# Minibinder variants against an HK97 gp10 family phage protein

The target was an HK97 gp10 family phage protein from Acinetobacter.

Target sequence: MAWKGKKPSDFAIMVKQDGEKLIQDIGMDLIQGVVVGTPVDKGTARGNWIASNTPDLKYDLKEQDKSGQGTINKTFVFFSQNAKLGSLIYLQNNLPYIERLENGWSDQAPQGMVSTSMNMIKQKYGG

Starting binder sequence: NYLELEKRSGLDEAGRGLTIIIRPHKSEEAALEWIIRTFKSKYPNASRELTEAVVAELRKEAAEYFKGR

Computed backbone of the complex, before any changes:
Amino acid sequence: MAWKGKKPSDFAIMVKQDGEKLIQDIGMDLIQGVVVGTPVDKGTARGNWIASNTPDLKYDLKEQDKSGQGTINKTFVFFSQNAKLGSLIYLQNNLPYIERLENGWSDQAPQGMVSTSMNMIKQKYGG
Amino acid sequence: NYLELEKRSGLDEAGRGLTIIIRPHKSEEAALEWIIRTFKSKYPNASRELTEAVVAELRKEAAEYFKGR
């Protein structure tokens, strides 16, 4: 069929872009909630959040990001470049003590920064 | 429900670390169904013929993105 104006393939591209933006929005909201919610002293825990498609076990005890903004920005760049339909995306923190922080060891996150953020995402996006 | 988030303790035997898995779509078919619903929502007055052509393009592209895995 010869189409005048916008072709079926053009509509398909536009809808895929909408889907990728949703993945980006979810990822960015989750990252911000998790990083900002992570207890801070020198910023090592906040700085060790890493987004990837290929998970590993690496961490860096010398990493310091007190505000979390550098970590958030790097992770936003990852999602903007890698948010695709059908993606499997990992957000990891491999510090040996990170689960103690999630379990309320610090008064800064008594309910856990990951659990709190995931609940917010489920409410906002219907998951 | 096309969105799935999972919190998982560590990937090593010691259970250290914390991983959040983000799975916007459970399968190729779920991703395709979501895209088709988005098109219909955005263009509710699209003709049947246009809609069928767009769905055919989306199925072709989804097959390319999801094949082999």

All structures and binding effects here were predicted rather than measured, and may be mistaken.

## 1. E6V

With E6V, the binder was predicted to bind the target about as well as the starting design. Glutamate and valine alike only grazed target M118 from the binder's first strand, so the added hydrophobicity probably had little to work with. Elsewhere, binder E61 lost its salt bridge to target K16. The mutation was not kept.

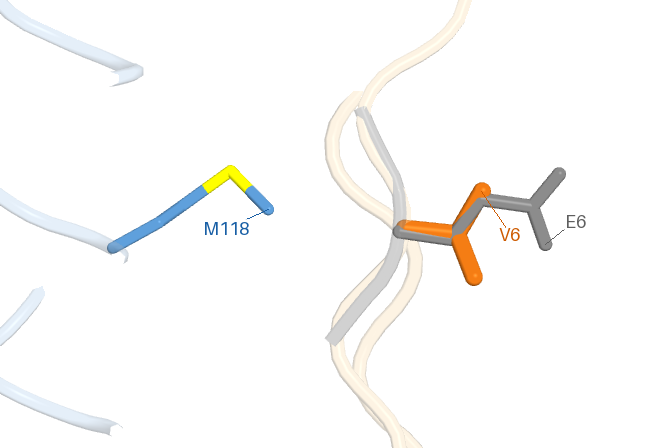
E6V beside target M118, with the old side chain in gray, the new one in orange and the target in blue. Dashes in these pictures mark polar contacts in a single prediction; the text goes by what most predictions agree on, which may be fewer bonds.

## 2. I22Y

Following I22Y, the modelled complex showed essentially unchanged binding. In the binder's second strand, isoleucine had rested against target L30, F79 and I89. Tyrosine gave up L30 but reached target I23, I26 and G27 and hydrogen bonded to the I23 backbone, while the backbone pairing with target I89 survived. The site seemed able to accommodate a ring without rewarding it, and I22 stayed.

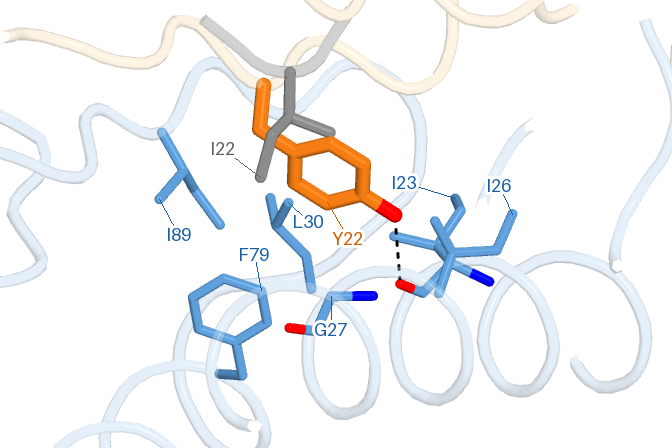
I22Y among target I23, I26, G27, L30, F79 and I89.

## 3. K42R

K42R was probably indistinguishable in predicted binding from the best design so far, still the starting sequence. Both lysine and arginine formed a salt bridge from the binder's first helix to target D18, suggesting that either positive group could serve. K42 was retained.

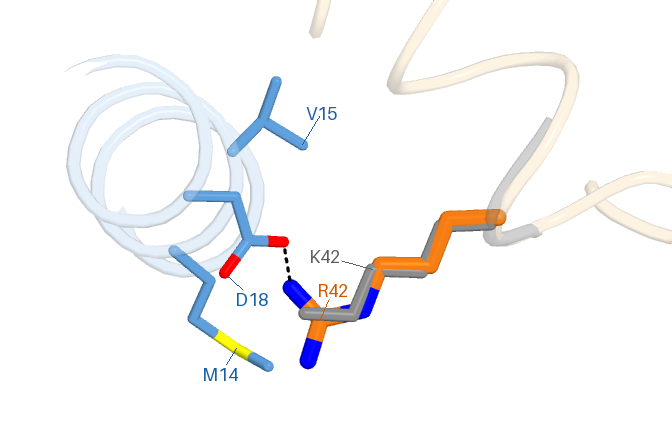
K42R near target M14, V15 and D18.

## 4. I35M

With I35M, the binder was predicted to bind the target far more readily. Isoleucine, in the first helix, had touched target V15 and L85, whereas methionine touched only V15. Binder L11 also lost contact with target P55, and binder I21 with target L88.

These contacts did not explain the gain. An unbranched, flexible side chain may have fitted against the target helix more easily than a β-branched one, but that was conjecture. I35M was carried forward as the best design so far.

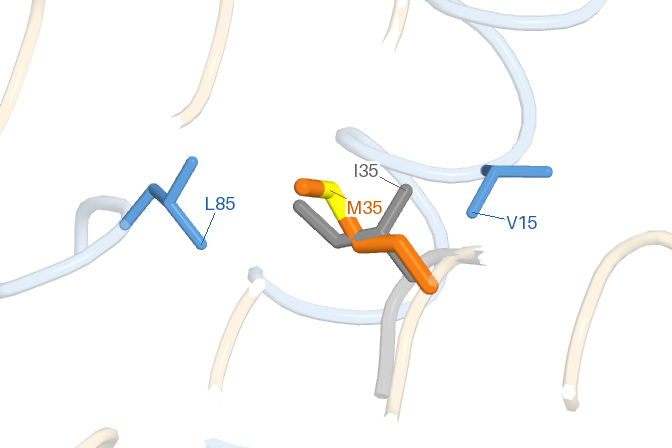
I35M with target V15 and L85.

## 5. Y65A

Following Y65A, the complex showed improved predicted binding. Tyrosine in the binder's second helix had lain against target L85 and G86, and alanine kept only L85. New contacts appeared elsewhere: binder L11, M35 and E49 met target P55, K16 and M1, respectively.

Removing a bulky ring beside this target loop may have let the rest of the binder settle more closely. I35M/Y65A became the best design so far.

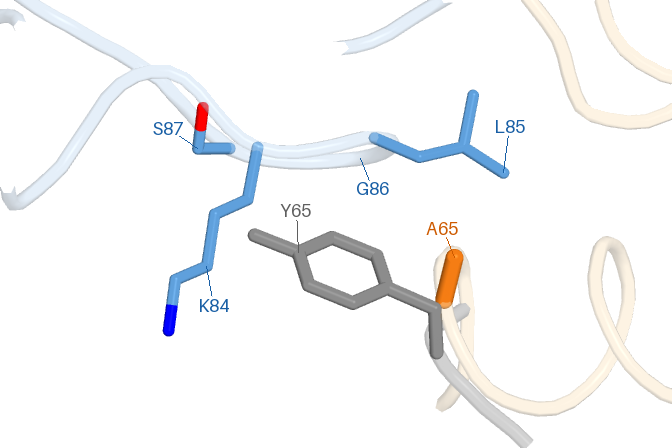
Y65A beside target K84, L85, G86 and S87.

## 6. L50Y

L50Y was computed to be probably looser than the best design so far. Leucine in the binder's second helix had nestled against target W3 and F11. Tyrosine kept both, added target P8 and hydrogen bonded to the backbone of target K6.

The added contacts therefore gave no account of the decline. The rigid ring may have crowded this hydrophobic patch, or its hydroxyl may have cost more to remove from water than the hydrogen bond repaid. L50 stayed.

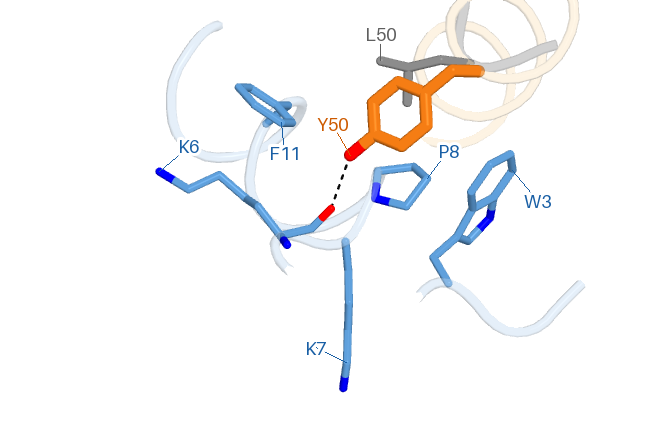
L50Y among target W3, K6, K7, P8 and F11.

## 7. L11K

Carrying L11K, the binder was expected to bind the target much as before. Leucine, in the loop between the binder's strands, had leaned on target P55, while lysine only brushed target E99. The opposite charges formed no salt bridge, and losing the leucine contact had no evident cost. The mutation was set aside.

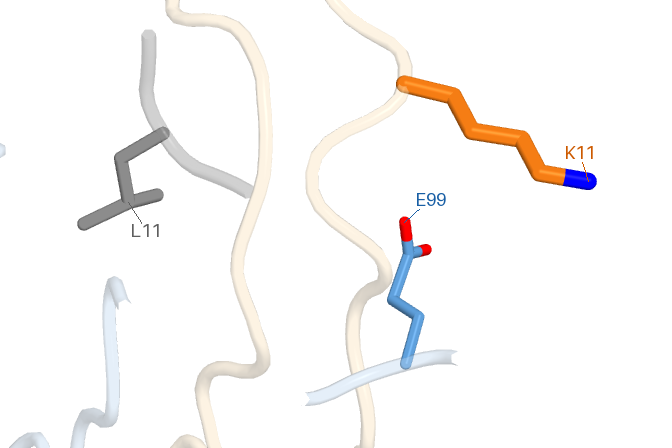
L11K near target E99, with the old binder laid onto the new pose.

## 8. I20V

After I20V, the modelled complex showed about the same binding. Shortening this second-strand residue removed its packing against target L91 but preserved the backbone hydrogen bond to L91 and the contact with target V114. Strand pairing may have mattered more here than the extra carbon. I20 was retained.

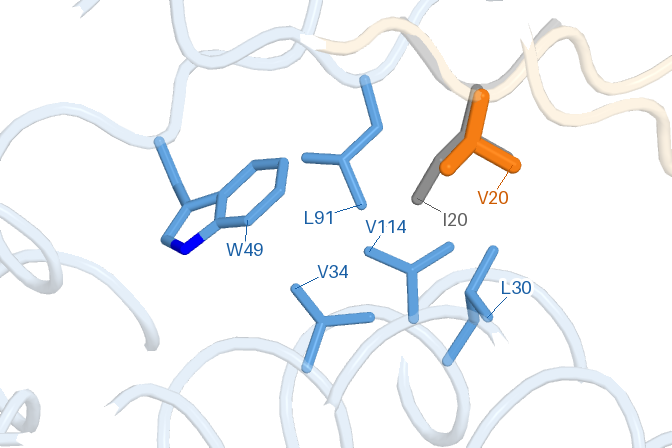
I20V among target L30, V34, W49, L91 and V114.

## 9. F66Y

F66Y was hard to tell from the best design so far in predicted affinity. Either ring, near the end of the binder's second helix, lay against target L85 and G86. The added hydroxyl found no hydrogen-bond partner on the target, which may explain its lack of effect. F66 stayed.

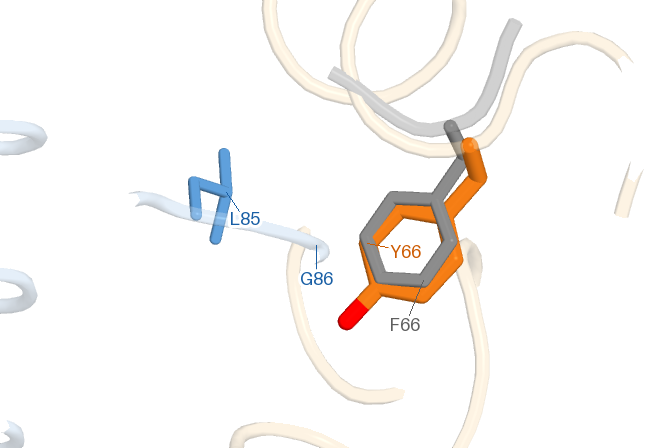
F66Y beside target L85 and G86.

## 10. E61R

With E61R, the binder was predicted to bind about as readily as before. Glutamate in the second helix had formed a salt bridge with target K16. Arginine lost that bridge but still lay along K16 and also reached target A12. Tolerance of a charge reversal suggested that the bridge contributed little, or that the new packing offset its loss. The mutation was not kept.

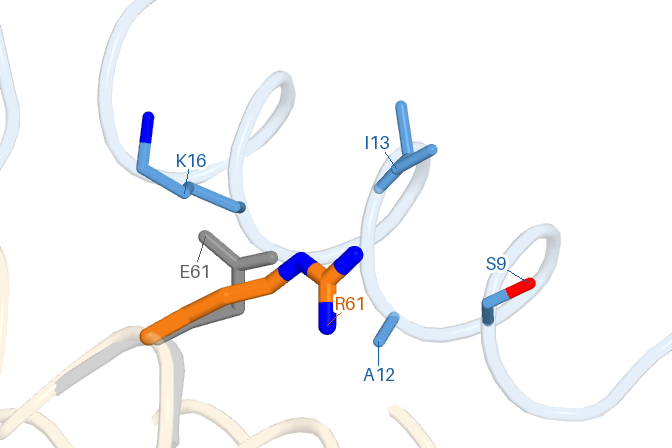
E61R near target S9, A12, I13 and K16.

## 11. L11V

Following L11V, computed binding was essentially unchanged. The shorter loop residue let go of target P55 and made no lasting contact of its own. Elsewhere, binder Y2 gained a hydrogen bond to the backbone of target Y125, while binder E49 lost contact with target M1 and W3. As with lysine, the P55 contact appeared dispensable. L11 remained.

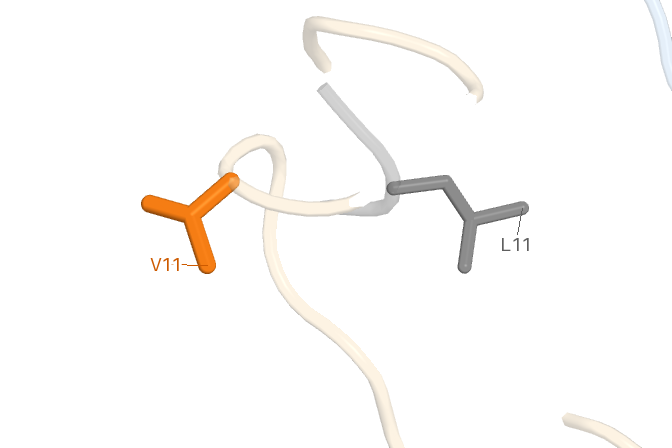
L11V with the old binder laid onto the new pose and no target residue close enough to draw.

## 12. R16E

R16E was predicted to be roughly level with the best design so far. Arginine, in the loop before the binder's second strand, had skimmed target L57, Y59 and N94, and glutamate only skimmed target P96. Neither formed a salt bridge with the target, so charge probably mattered little at this edge. R16 was retained.

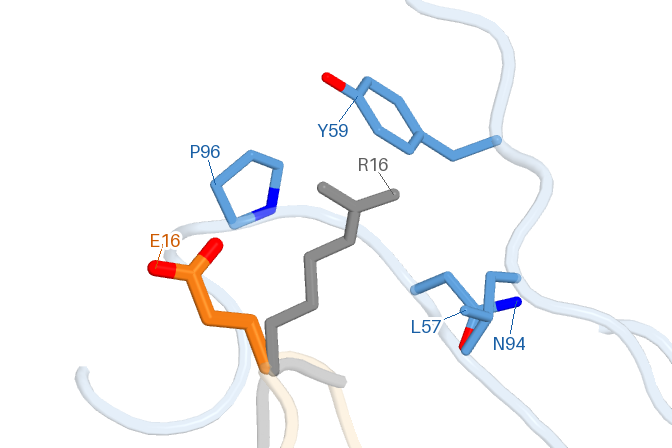
R16E near target L57, Y59, N94 and P96.

## 13. E6I

Given E6I, the binder was expected to bind the target as before. Like glutamate and the earlier valine, isoleucine made only glancing contact with target M118. This first-strand position seemed too peripheral for a hydrophobic side chain to help, and E6 stayed.

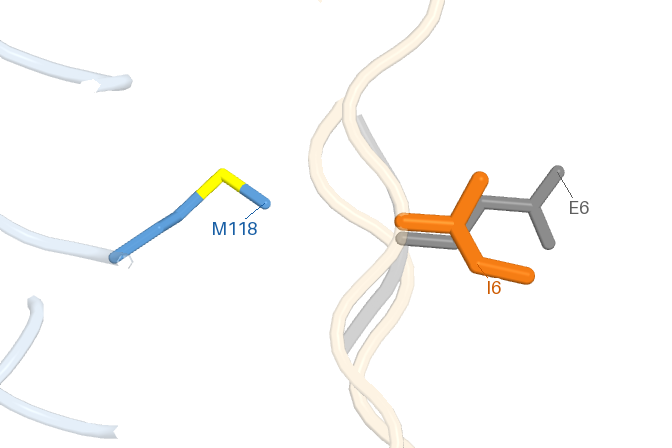
E6I beside target M118.

## 14. R23W

Following R23W, the modelled complex showed no clear change in binding. At the end of the binder's second strand, arginine and tryptophan both rested on target L88. The large ring found no further partner, and the aliphatic stem of arginine may already have supplied enough packing. The mutation was set aside.

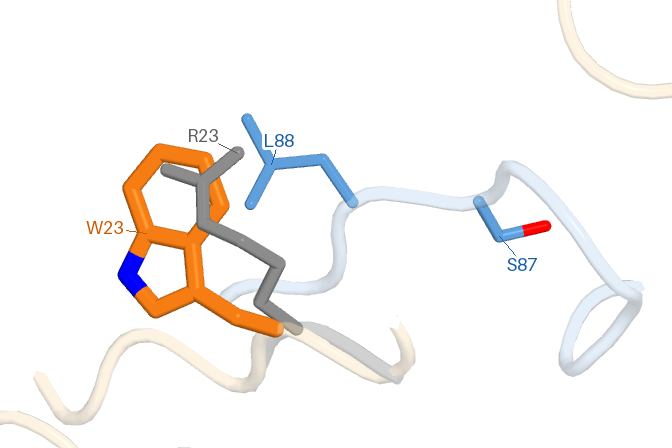
R23W beside target S87 and L88.

## 15. I20Y

I20Y probably matched the best design so far in predicted affinity. Like valine, tyrosine kept the backbone hydrogen bond to target L91 and the contact with target V114, but no longer packed against L91. Nearby, binder K7 switched its salt bridge from target E102 to E99, and binder L18 gained contacts with target I98 and E99. The neighbours appeared to adjust to the ring with no net benefit, so I20 remained.

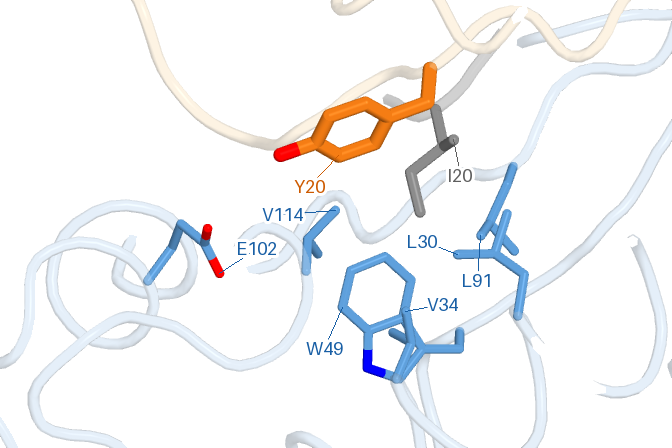
I20Y among target L30, V34, W49, L91, E102 and V114.

## 16. H25F

With H25F, the binder was predicted to bind the target much more readily. Histidine, in the loop joining the second strand to the first helix, had touched only target L85. Phenylalanine kept that contact and extended to G19, L22 and I23 on a target helix. At the binder's N terminus, N1 and Y2 gained hydrogen bonds to the backbones of target G126 and Y125, respectively.

A nonpolar ring plausibly suited this hydrophobic site better than a polar imidazole, and the absence of a side chain at target G19 may have allowed a close approach. H25F joined I35M/Y65A in the best design so far.

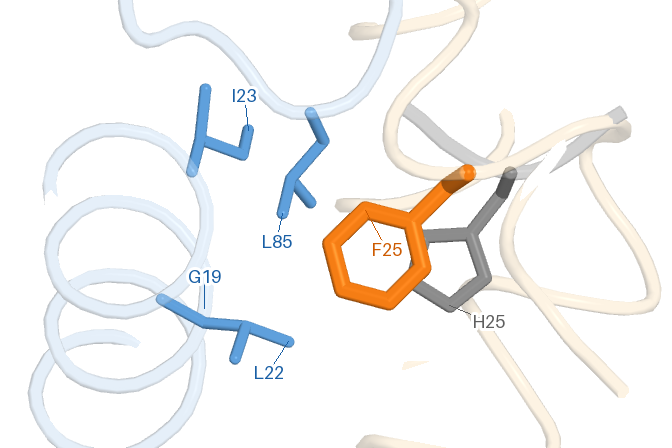
H25F among target G19, L22, I23 and L85.

## 17. L11P

After L11P, the complex showed about the same predicted binding. Leucine had by now been touching target P55 and L57, and proline kept only L57. The binder loop apparently tolerated a constrained backbone here, just as it had tolerated lysine and valine. The mutation was not kept.

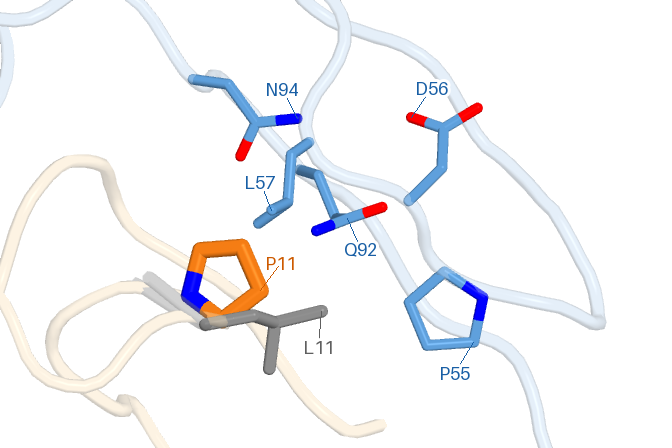
L11P near target P55, D56, L57, Q92 and N94.

## The final design and what the target favored

The best design overall was H25F/I35M/Y65A, predicted to bind far better than the start and with a confidently modelled interface.

Final binder sequence: NYLELEKRSGLDEAGRGLTIIIRPFKSEEAALEWMIRTFKSKYPNASRELTEAVVAELRKEAAEAFKGR

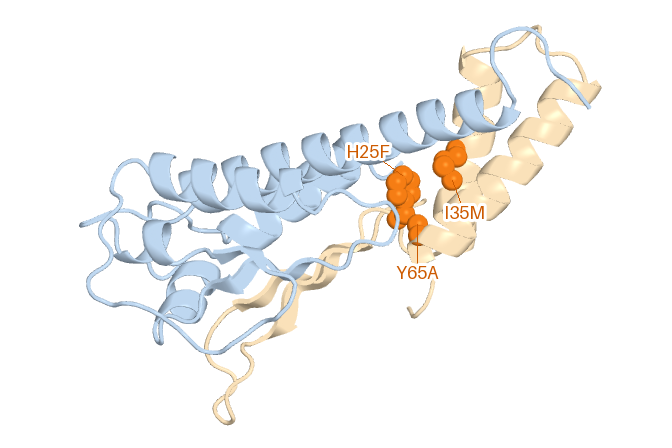
The whole final complex, with the target in pale blue, the binder in pale orange and the side chains of H25F/I35M/Y65A as orange spheres.

The predictions favored a binder that paired with the target's strand and covered the adjoining helices with nonpolar side chains. Binder L18, I20 and I22 made backbone hydrogen bonds to target N93, L91 and I89, respectively, and the pairing tolerated valine or tyrosine at position 20 and tyrosine at 22. Binder W34, F39, Y43, L50, V54 and L58 covered the target's N-terminal region from W3 to L22, while binder L5 and K7 lay against the helix around target M118. Of these covering residues, only L50 was varied, so the importance of the rest was inferred from contacts alone.

The clearest predicted preferences in the binder were for phenylalanine at 25, between target L85 and the helix bearing L22 and I23; flexible methionine at 35, against target V15, K16 and L85; and small alanine at 65, also beside target L85. All three bordered that one target leucine, suggesting that fit around it deserved the most attention.

The predictions argued against tyrosine at binder positions 50 and 65, even though it touched more of the target than the preferred leucine and alanine. Either lysine or arginine served at binder position 42 opposite target D18. Nothing was gained by reversing charge at binder positions 16 or 61, adding hydrophobicity at 6 or 23, or varying the loop at 11.